# Side-chain swaps in a minibinder against a DUF3343 protein

The target was a DUF3343 domain-containing protein from Eubacteriales.

Target sequence: MRRPELEYLLTFSSFYKAMYARDKLMEQGIHSKQQRVPTQLLRTCGQALLVTGYDLQRIIAVLSENQISTRGIFQAVTSNGTKEYQHI

Starting binder sequence: PTLIEKRFDRAKLLLKEVAEAGGKPFDAADYPFDIFDAESIMRVARALVARLHKLDKEVGVPPETEAELNSLQRQIYEHAYRLAAQ

Predicted structure:
Amino acid sequence: MRRPELEYLLTFSSFYKAMYARDKLMEQGIHSKQQRVPTQLLRTCGQALLVTGYDLQRIIAVLSENQISTRGIFQAVTSNGTKEYQHI
Amino acid sequence: PTLIEKRFDRAKLLLKEVAEAGGKPFDAADYPFDIFDAESIMRVARALVARLHKLDKEVGVPPETEAELNSLQRQIYEHAYRLAAQ
Repeated sequence: MRRPELEYLLTFSSFYKAMYARDKLMEQGIHSKQQRVPTQLLRTCGQALLVTGYDLQRIIAVLSENQISTRGIFQAVTSNGTKEYQHI
Repeated sequence: PTLIEKRFDRAKLLLKEVAEAGGKPFDAADYPFDIFDAESIMRVARALVARLHKLDKEVGVPPETEAELNSLQRQIYEHAYRLAAQ
């Protein structure tokens, strides 16, 4: 059975773009973890922010207000006990 | 000059070049830091990232310049983390 999680992976083309987004999210009280993009999502080097426990609309509002573009946003989905990321 | 000073000097030079090419002001003196204070280093690093973001939106940053700035910012952040752990 598939179950969407309140967990998002925000992907970026460069280290500094992820850092900027992380700083702006933190200013609004949204904690995130910067990491490399999981290889199953992208084969090229990239950076991601893992954001757990926040509504997507709140995250998008912060990104929009600060003119931050992502390469894509993925939502964690648990399927048969296995976590996968679905592009949204 | 120390390695961290060289990295900041290079980052400031690259940002100055981007700003001047786009007719925007840039003054390296606006970004002072204390080489012995990890918090000071991190604050200035964040300020330079914010300036890079603004310059990219206003005038665009050449890909090769962006790549070098990206590498420098990573190295500066890593230095600050190591300094804070001492």

All structures and binding changes described here were predicted by computation, not observed in experiments.

## Polar contacts around target Y16 and Y20

The swap E66F, in binder helix 3, was predicted to be very harmful. In the starting design, E66 lay against target Y16, hydrogen-bonded to it and formed a salt bridge with target K17. Phenylalanine can make neither polar interaction, which may explain the loss, although the variant could not be placed reliably on the target.

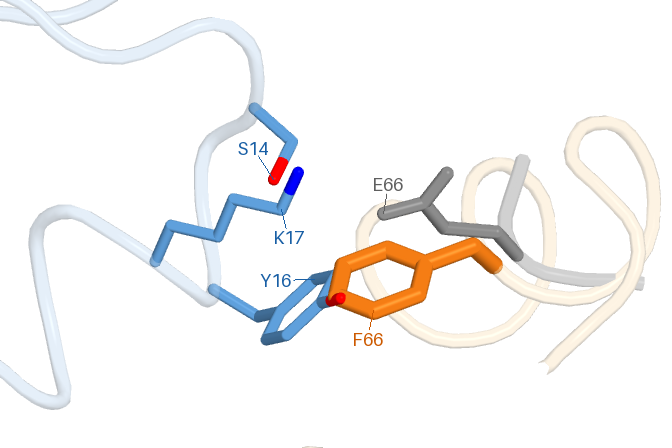
E66F laid onto the starting pose near target S14, Y16 and K17, with the old side chain gray, the new one orange and target residues blue. Here and below, any dashes link polar atoms that lie close in one sampled model; the description keeps to bonds found in a majority of the models.

With H53R in helix 2, the binder was predicted to bind far more weakly than the start. H53 had rested on target Y20 and hydrogen-bonded to the backbone of target N66. No dependable pose emerged with arginine, which was perhaps too long to fit where the compact ring had sat. The start remained the running best.

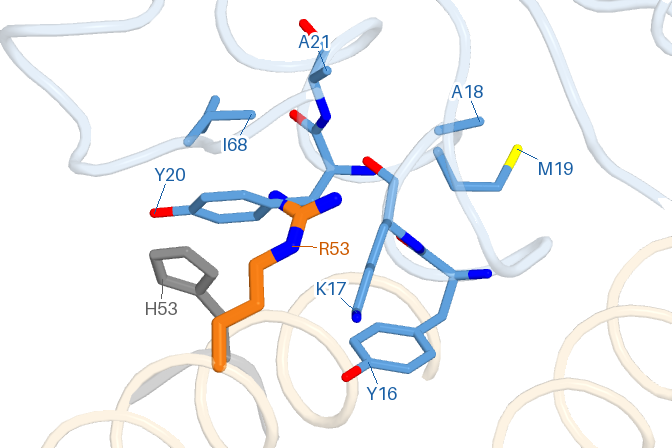
H53R laid onto the starting pose, with target residues including Y16, Y20 and I68.

The design carrying N70D in helix 3 was predicted to bind much more tightly. Aspartate kept asparagine's hydrogen bonds to the backbone of target F15 and Y16, and its packing spread from target F15 to S14 and Y16 as well. F15 and Y16 begin a target helix, where free backbone NH groups generally favor a negative charge, so aspartate was plausibly the better partner. This design became the running best.

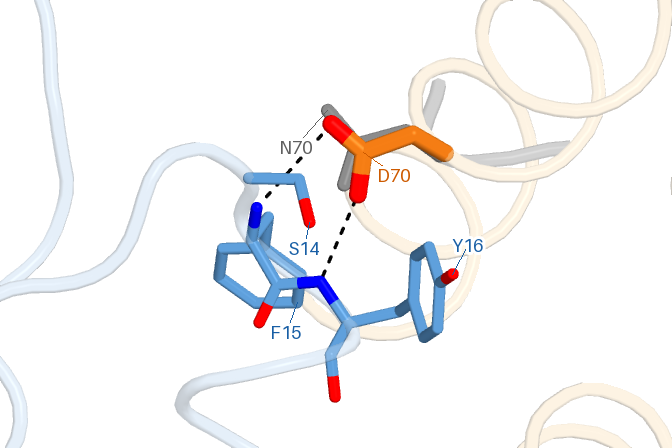
N70D beside target S14, F15 and Y16.

Adding L52V/E66I was predicted to be strongly harmful. Binder L52, in helix 2, and E66 had both leaned on target Y16, and the variant's binding position was too uncertain to read new contacts. Valine shortened one side chain, while isoleucine removed the carboxylate that had engaged target Y16 and K17. The result was consistent with E66F, but either swap could have contributed.

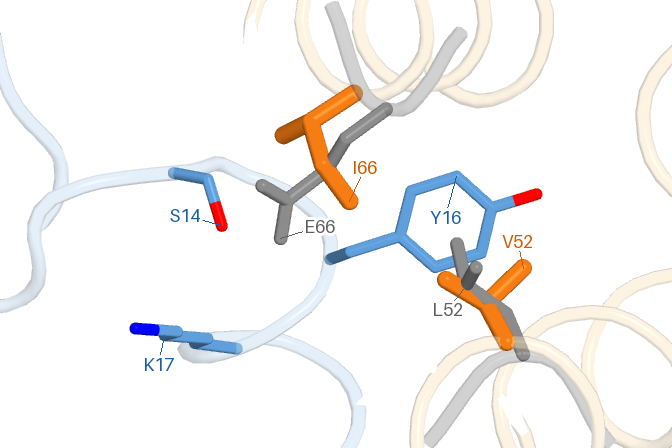
L52V/E66I with target S14, Y16 and K17.

## The edges of the interface

K57V/Q73L was predicted to be helpful. In helix 2, valine lay against target Q67 as lysine had. In helix 3, Q73 had only grazed target F15 and M19, and leucine similarly grazed F15 and Y16. Elsewhere, binder H53 gained contact with target I68, while binder V49 lost contact with target M19. The less polar side chains may have let the helices settle better, but neither swap was tested alone. Both joined N70D in the running best.

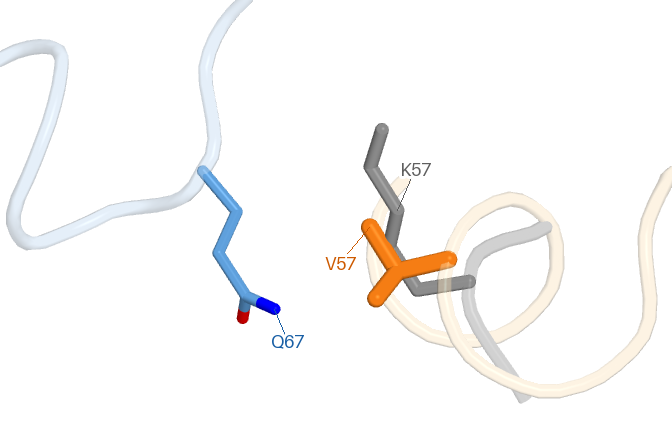
K57V next to target Q67.

The A50K/Y81E design was predicted to bind more weakly than this new running best. Lysine kept alanine's contact from helix 2 to target Y20 but brought a positive charge near target K24. In helix 3, Y81 had hydrogen-bonded to target R22, whereas glutamate found no lasting partner. Binder R46 also stopped packing against target D23 and lay close to target R22. Charge repulsion and the lost hydrogen bond were both plausible causes, and the pair was dropped.

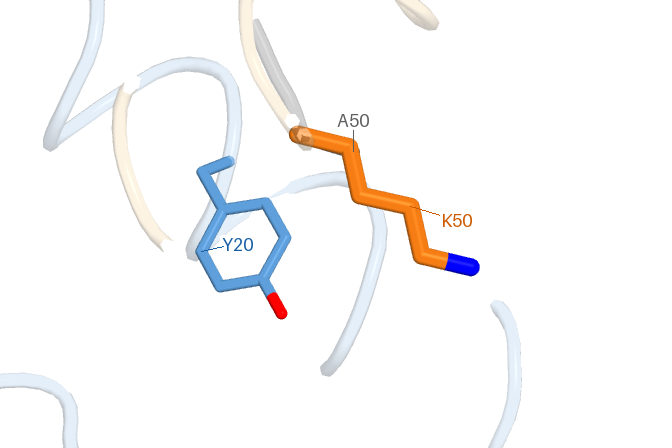
A50K next to target Y20.

## The surroundings of target F15

R74F, in helix 3, was predicted to be harmless but brought no clear gain, and it was not kept. Both arginine and phenylalanine rested against target F15. An aromatic ring apparently offered that residue no more than the long arginine side chain already did.

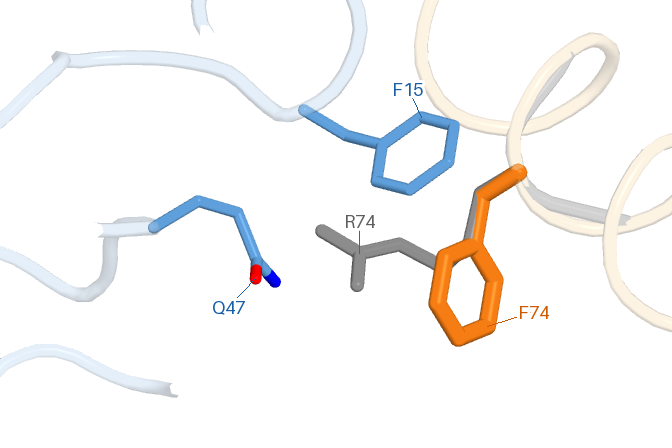
R74F with target F15 and Q47.

After D56L/D70I, the binder was predicted to bind far more weakly. D56, in helix 2, had only brushed target Y16, whereas D70 had hydrogen-bonded to the backbone of target F15 and Y16. The variant gave no trustworthy complex. An isoleucine side chain cannot accept hydrogen bonds, making D70I the likelier cause, although the effect of D56L was not separated.

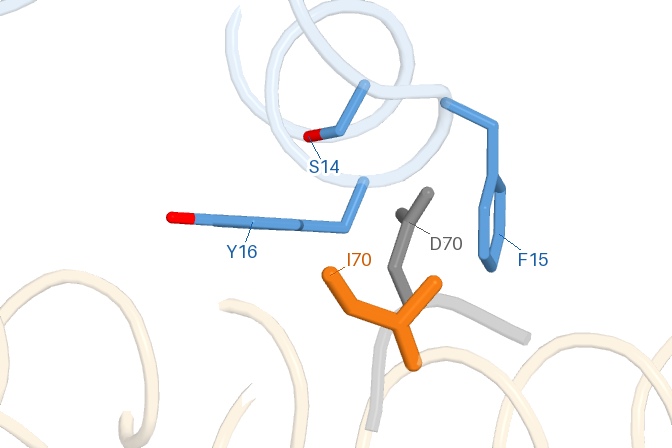
D70I beside target S14, F15 and Y16.

Predicted binding was essentially unchanged by R74K. Lysine preserved both the positive charge and the contact with target F15, suggesting that arginine's guanidinium group had no special role there. The running best retained R74.

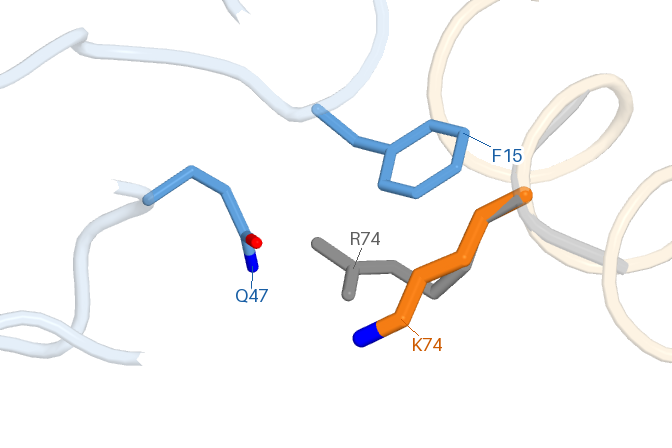
R74K with target F15 and Q47.

## Helix 2 and the target tyrosines

The pair F33Y/L52F was predicted to be harmful. Binder position 33, in a loop, made no consistent target contact with either side chain. F52 lay on target Y16 as leucine had, while binder R46 now touched target M19 and approached the like charge of target R22. The larger ring at 52 may have nudged helix 2, though an indirect effect of F33Y could not be excluded.

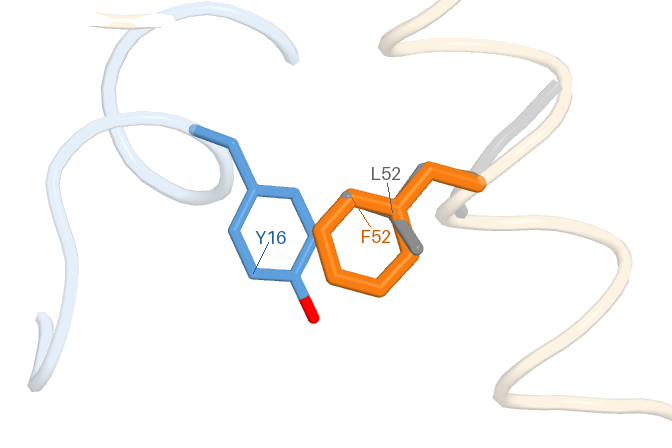
L52F against target Y16.

With A50F alone, the design was predicted to bind more weakly. Alanine had touched only target Y20, and phenylalanine reached target D23 and K24 as well. The added contact placed a nonpolar ring against charged side chains, which may have cost them hydration without offering a polar partner in return.

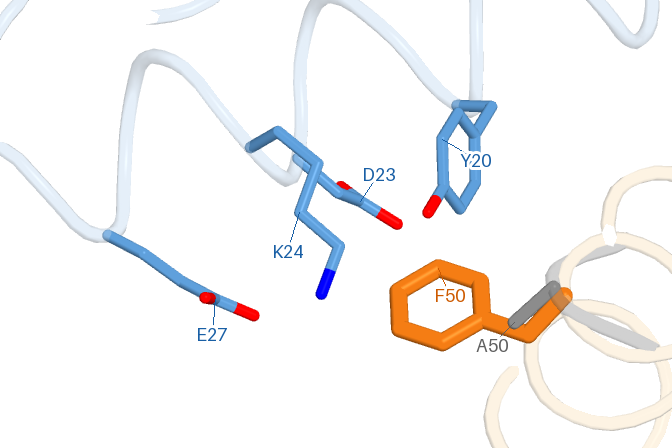
A50F among target Y20, D23, K24 and E27.

A50F/H53L was predicted to be very harmful relative to the running best. Here F50 touched only target Y20. Leucine at 53 lay against target Y16 and Y20, giving up histidine's contact with target I68 and its hydrogen bond to the backbone of target N66. Packing was also lost between binder R46 and target D23, and between binder V57 and target Q67. Because A50F alone cost less, replacing the histidine probably added to the damage.

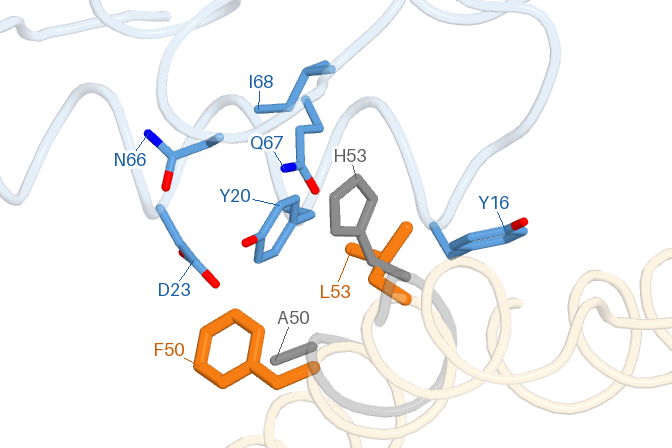
A50F/H53L with target Y16, Y20, D23, N66, Q67 and I68.

## Along the face of helix 3

The D70E design was predicted to bind more weakly. Glutamate kept the charge, the packing against target S14, F15 and Y16, and the backbone hydrogen bonds, so the local contacts did not explain the loss. Farther away, binder R46 no longer packed against target D23. The extra methylene may have shifted the binder, implying that length mattered at 70 as well as charge.

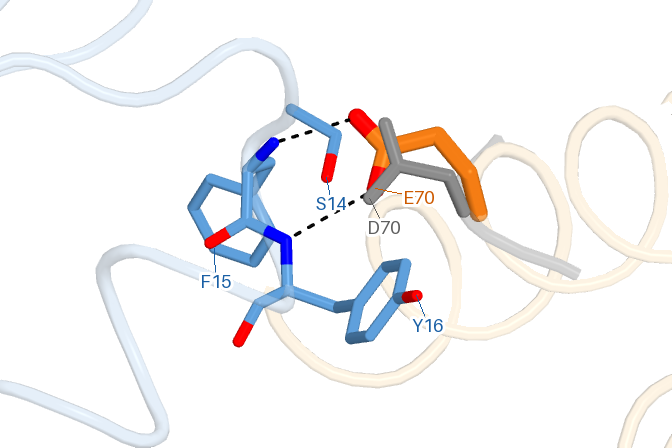
D70E beside target S14, F15 and Y16.

Y77V was predicted to be harmless. The much smaller valine still touched target F15 and M19, as tyrosine had, and binder R46 and V49 both gained contact with target M19. These neighbors may have made up for the missing ring. With no clear advantage, the swap was not carried forward.

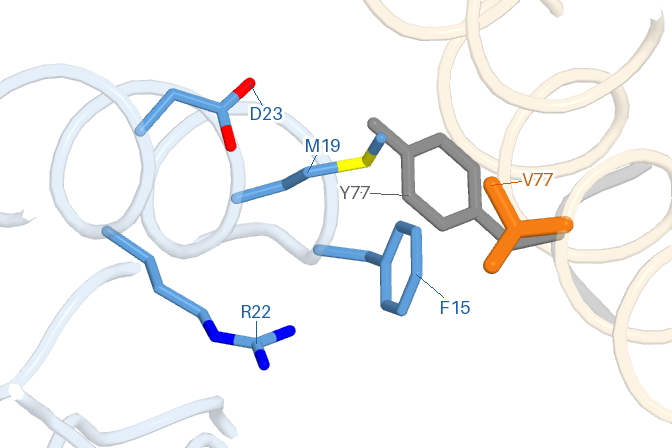
Y77V with target F15, M19, R22 and D23.

With L73F, the binder was predicted to bind about as tightly as the running best. Phenylalanine, like leucine, made only glancing contact with target F15 and Y16. The added bulk apparently found nothing more to engage, and L73 stayed.

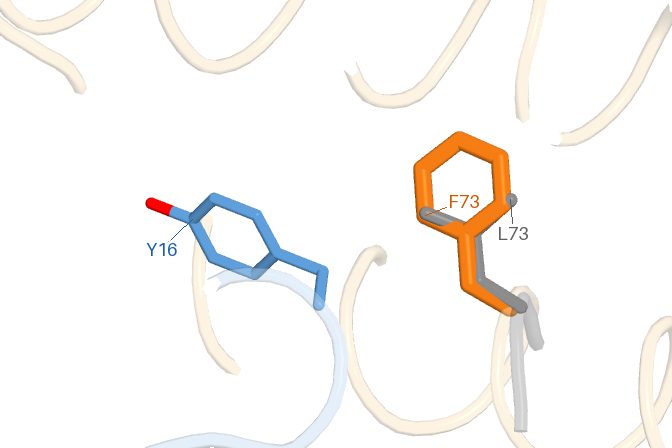
L73F near target Y16.

R74Y made no appreciable difference to predicted binding and was not kept. Tyrosine rested on target F15 just as arginine, phenylalanine and lysine had. This contact seemed to accept long or aromatic side chains, whether positively charged or neutral.

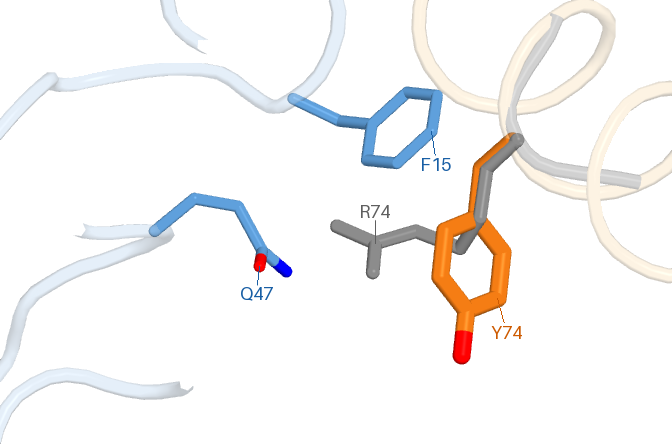
R74Y with target F15 and Q47.

## Helix 1 and the face of helix 2

The swaps K6R/R7Y were predicted to be harmless. Both positions lay in binder helix 1 and had no persistent contact with the target before or after, which probably explained the lack of effect. The running best was unchanged.

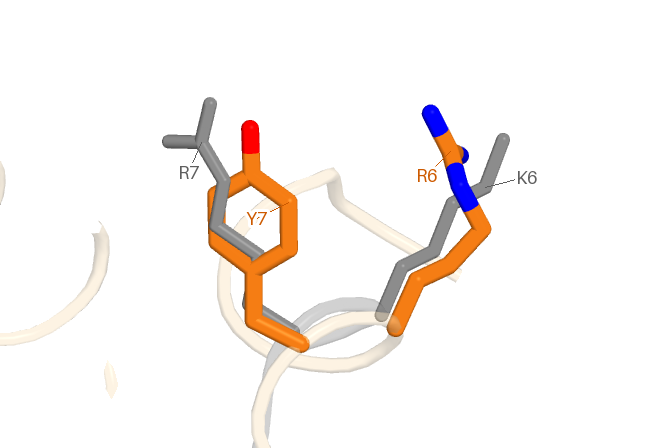
K6R/R7Y, with no target residue near enough to be drawn.

The V49F design was predicted to bind much more weakly. Valine, in helix 2, had sat against both target Y16 and Y20. Phenylalanine kept Y16 but exchanged Y20 for target F15 and M19, and binder R46 came near the positive charge of target R22. The ring was probably too large for the space valine had filled beside the two tyrosines.

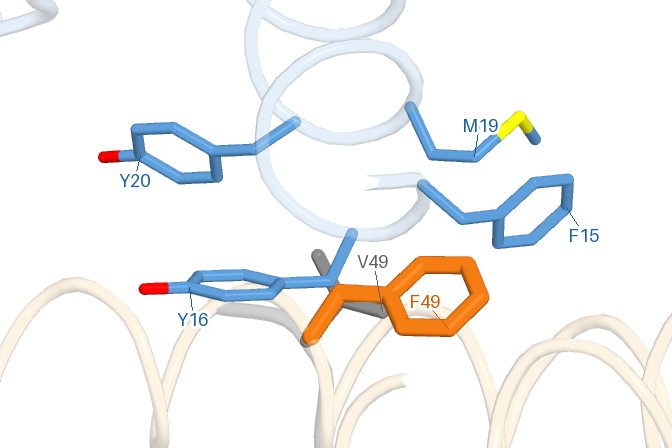
V49F among target F15, Y16, M19 and Y20.

A50Y/L52F was predicted to be strongly harmful. Tyrosine at 50 reached beyond alanine's contact with target Y20 to target D23 and K24, hydrogen-bonding to D23, while F52 remained on target Y16. However, binder R46 lost its packing against target D23, and binder Y77 lost target F15. As in the earlier designs that enlarged these positions, extra bulk may have disturbed the seating of helix 2, outweighing the new hydrogen bond. The share of each swap was unresolved.

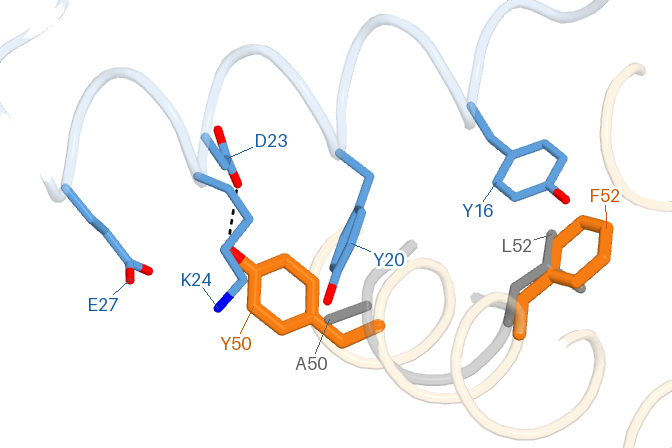
A50Y/L52F with target Y16, Y20, D23, K24 and E27.

## The interface as a whole

The best design overall carried N70D/K57V/Q73L. It was predicted to bind much more tightly than the start, and its interface was modelled with confidence.

Final binder sequence: PTLIEKRFDRAKLLLKEVAEAGGKPFDAADYPFDIFDAESIMRVARALVARLHKLDVEVGVPPETEAELDSLLRQIYEHAYRLAAQ

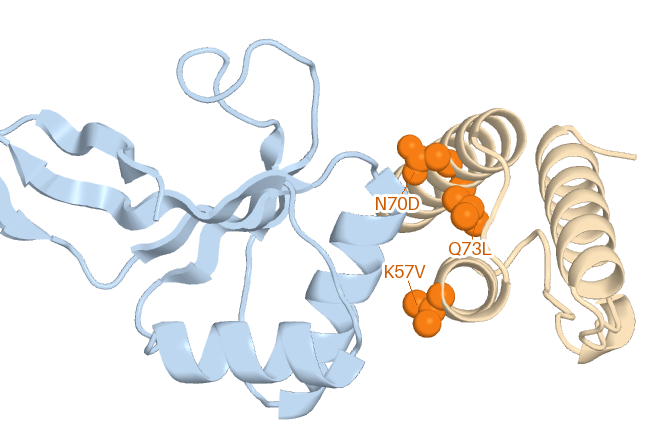
The final complex, with the target pale blue, the binder pale orange and side chains that differ from the start as orange spheres.

The predictions favored a binder whose helices 2 and 3 covered target F15, Y16, M19 and Y20 and made well-placed polar contacts around them. The clearest preference was for aspartate at binder position 70, facing the backbone of target F15 and Y16; neutral asparagine and longer glutamate both fared worse. Histidine was favored at 53, against target Y20 and the N66 backbone, and glutamate at 66, against target Y16 and K17. Binder R46 and Y81 supplied further polar links to target D23 and R22, respectively, though neither was varied alone.

For packing, the predictions favored modest nonpolar side chains on binder helix 2: valine at 49, alanine at 50 and leucine at 52. Binder V57 and L73 were favored as a pair. Positions 73, 74 and 77 tolerated the single swaps tried and offered the most freedom within the interface. The changes to avoid, according to the predictions, were aromatic bulk at 49, 50 and probably 52, nonpolar replacements for the hydrogen-bonding residues at 53, 66 and 70, arginine at 53, and possibly a positive charge near target K24.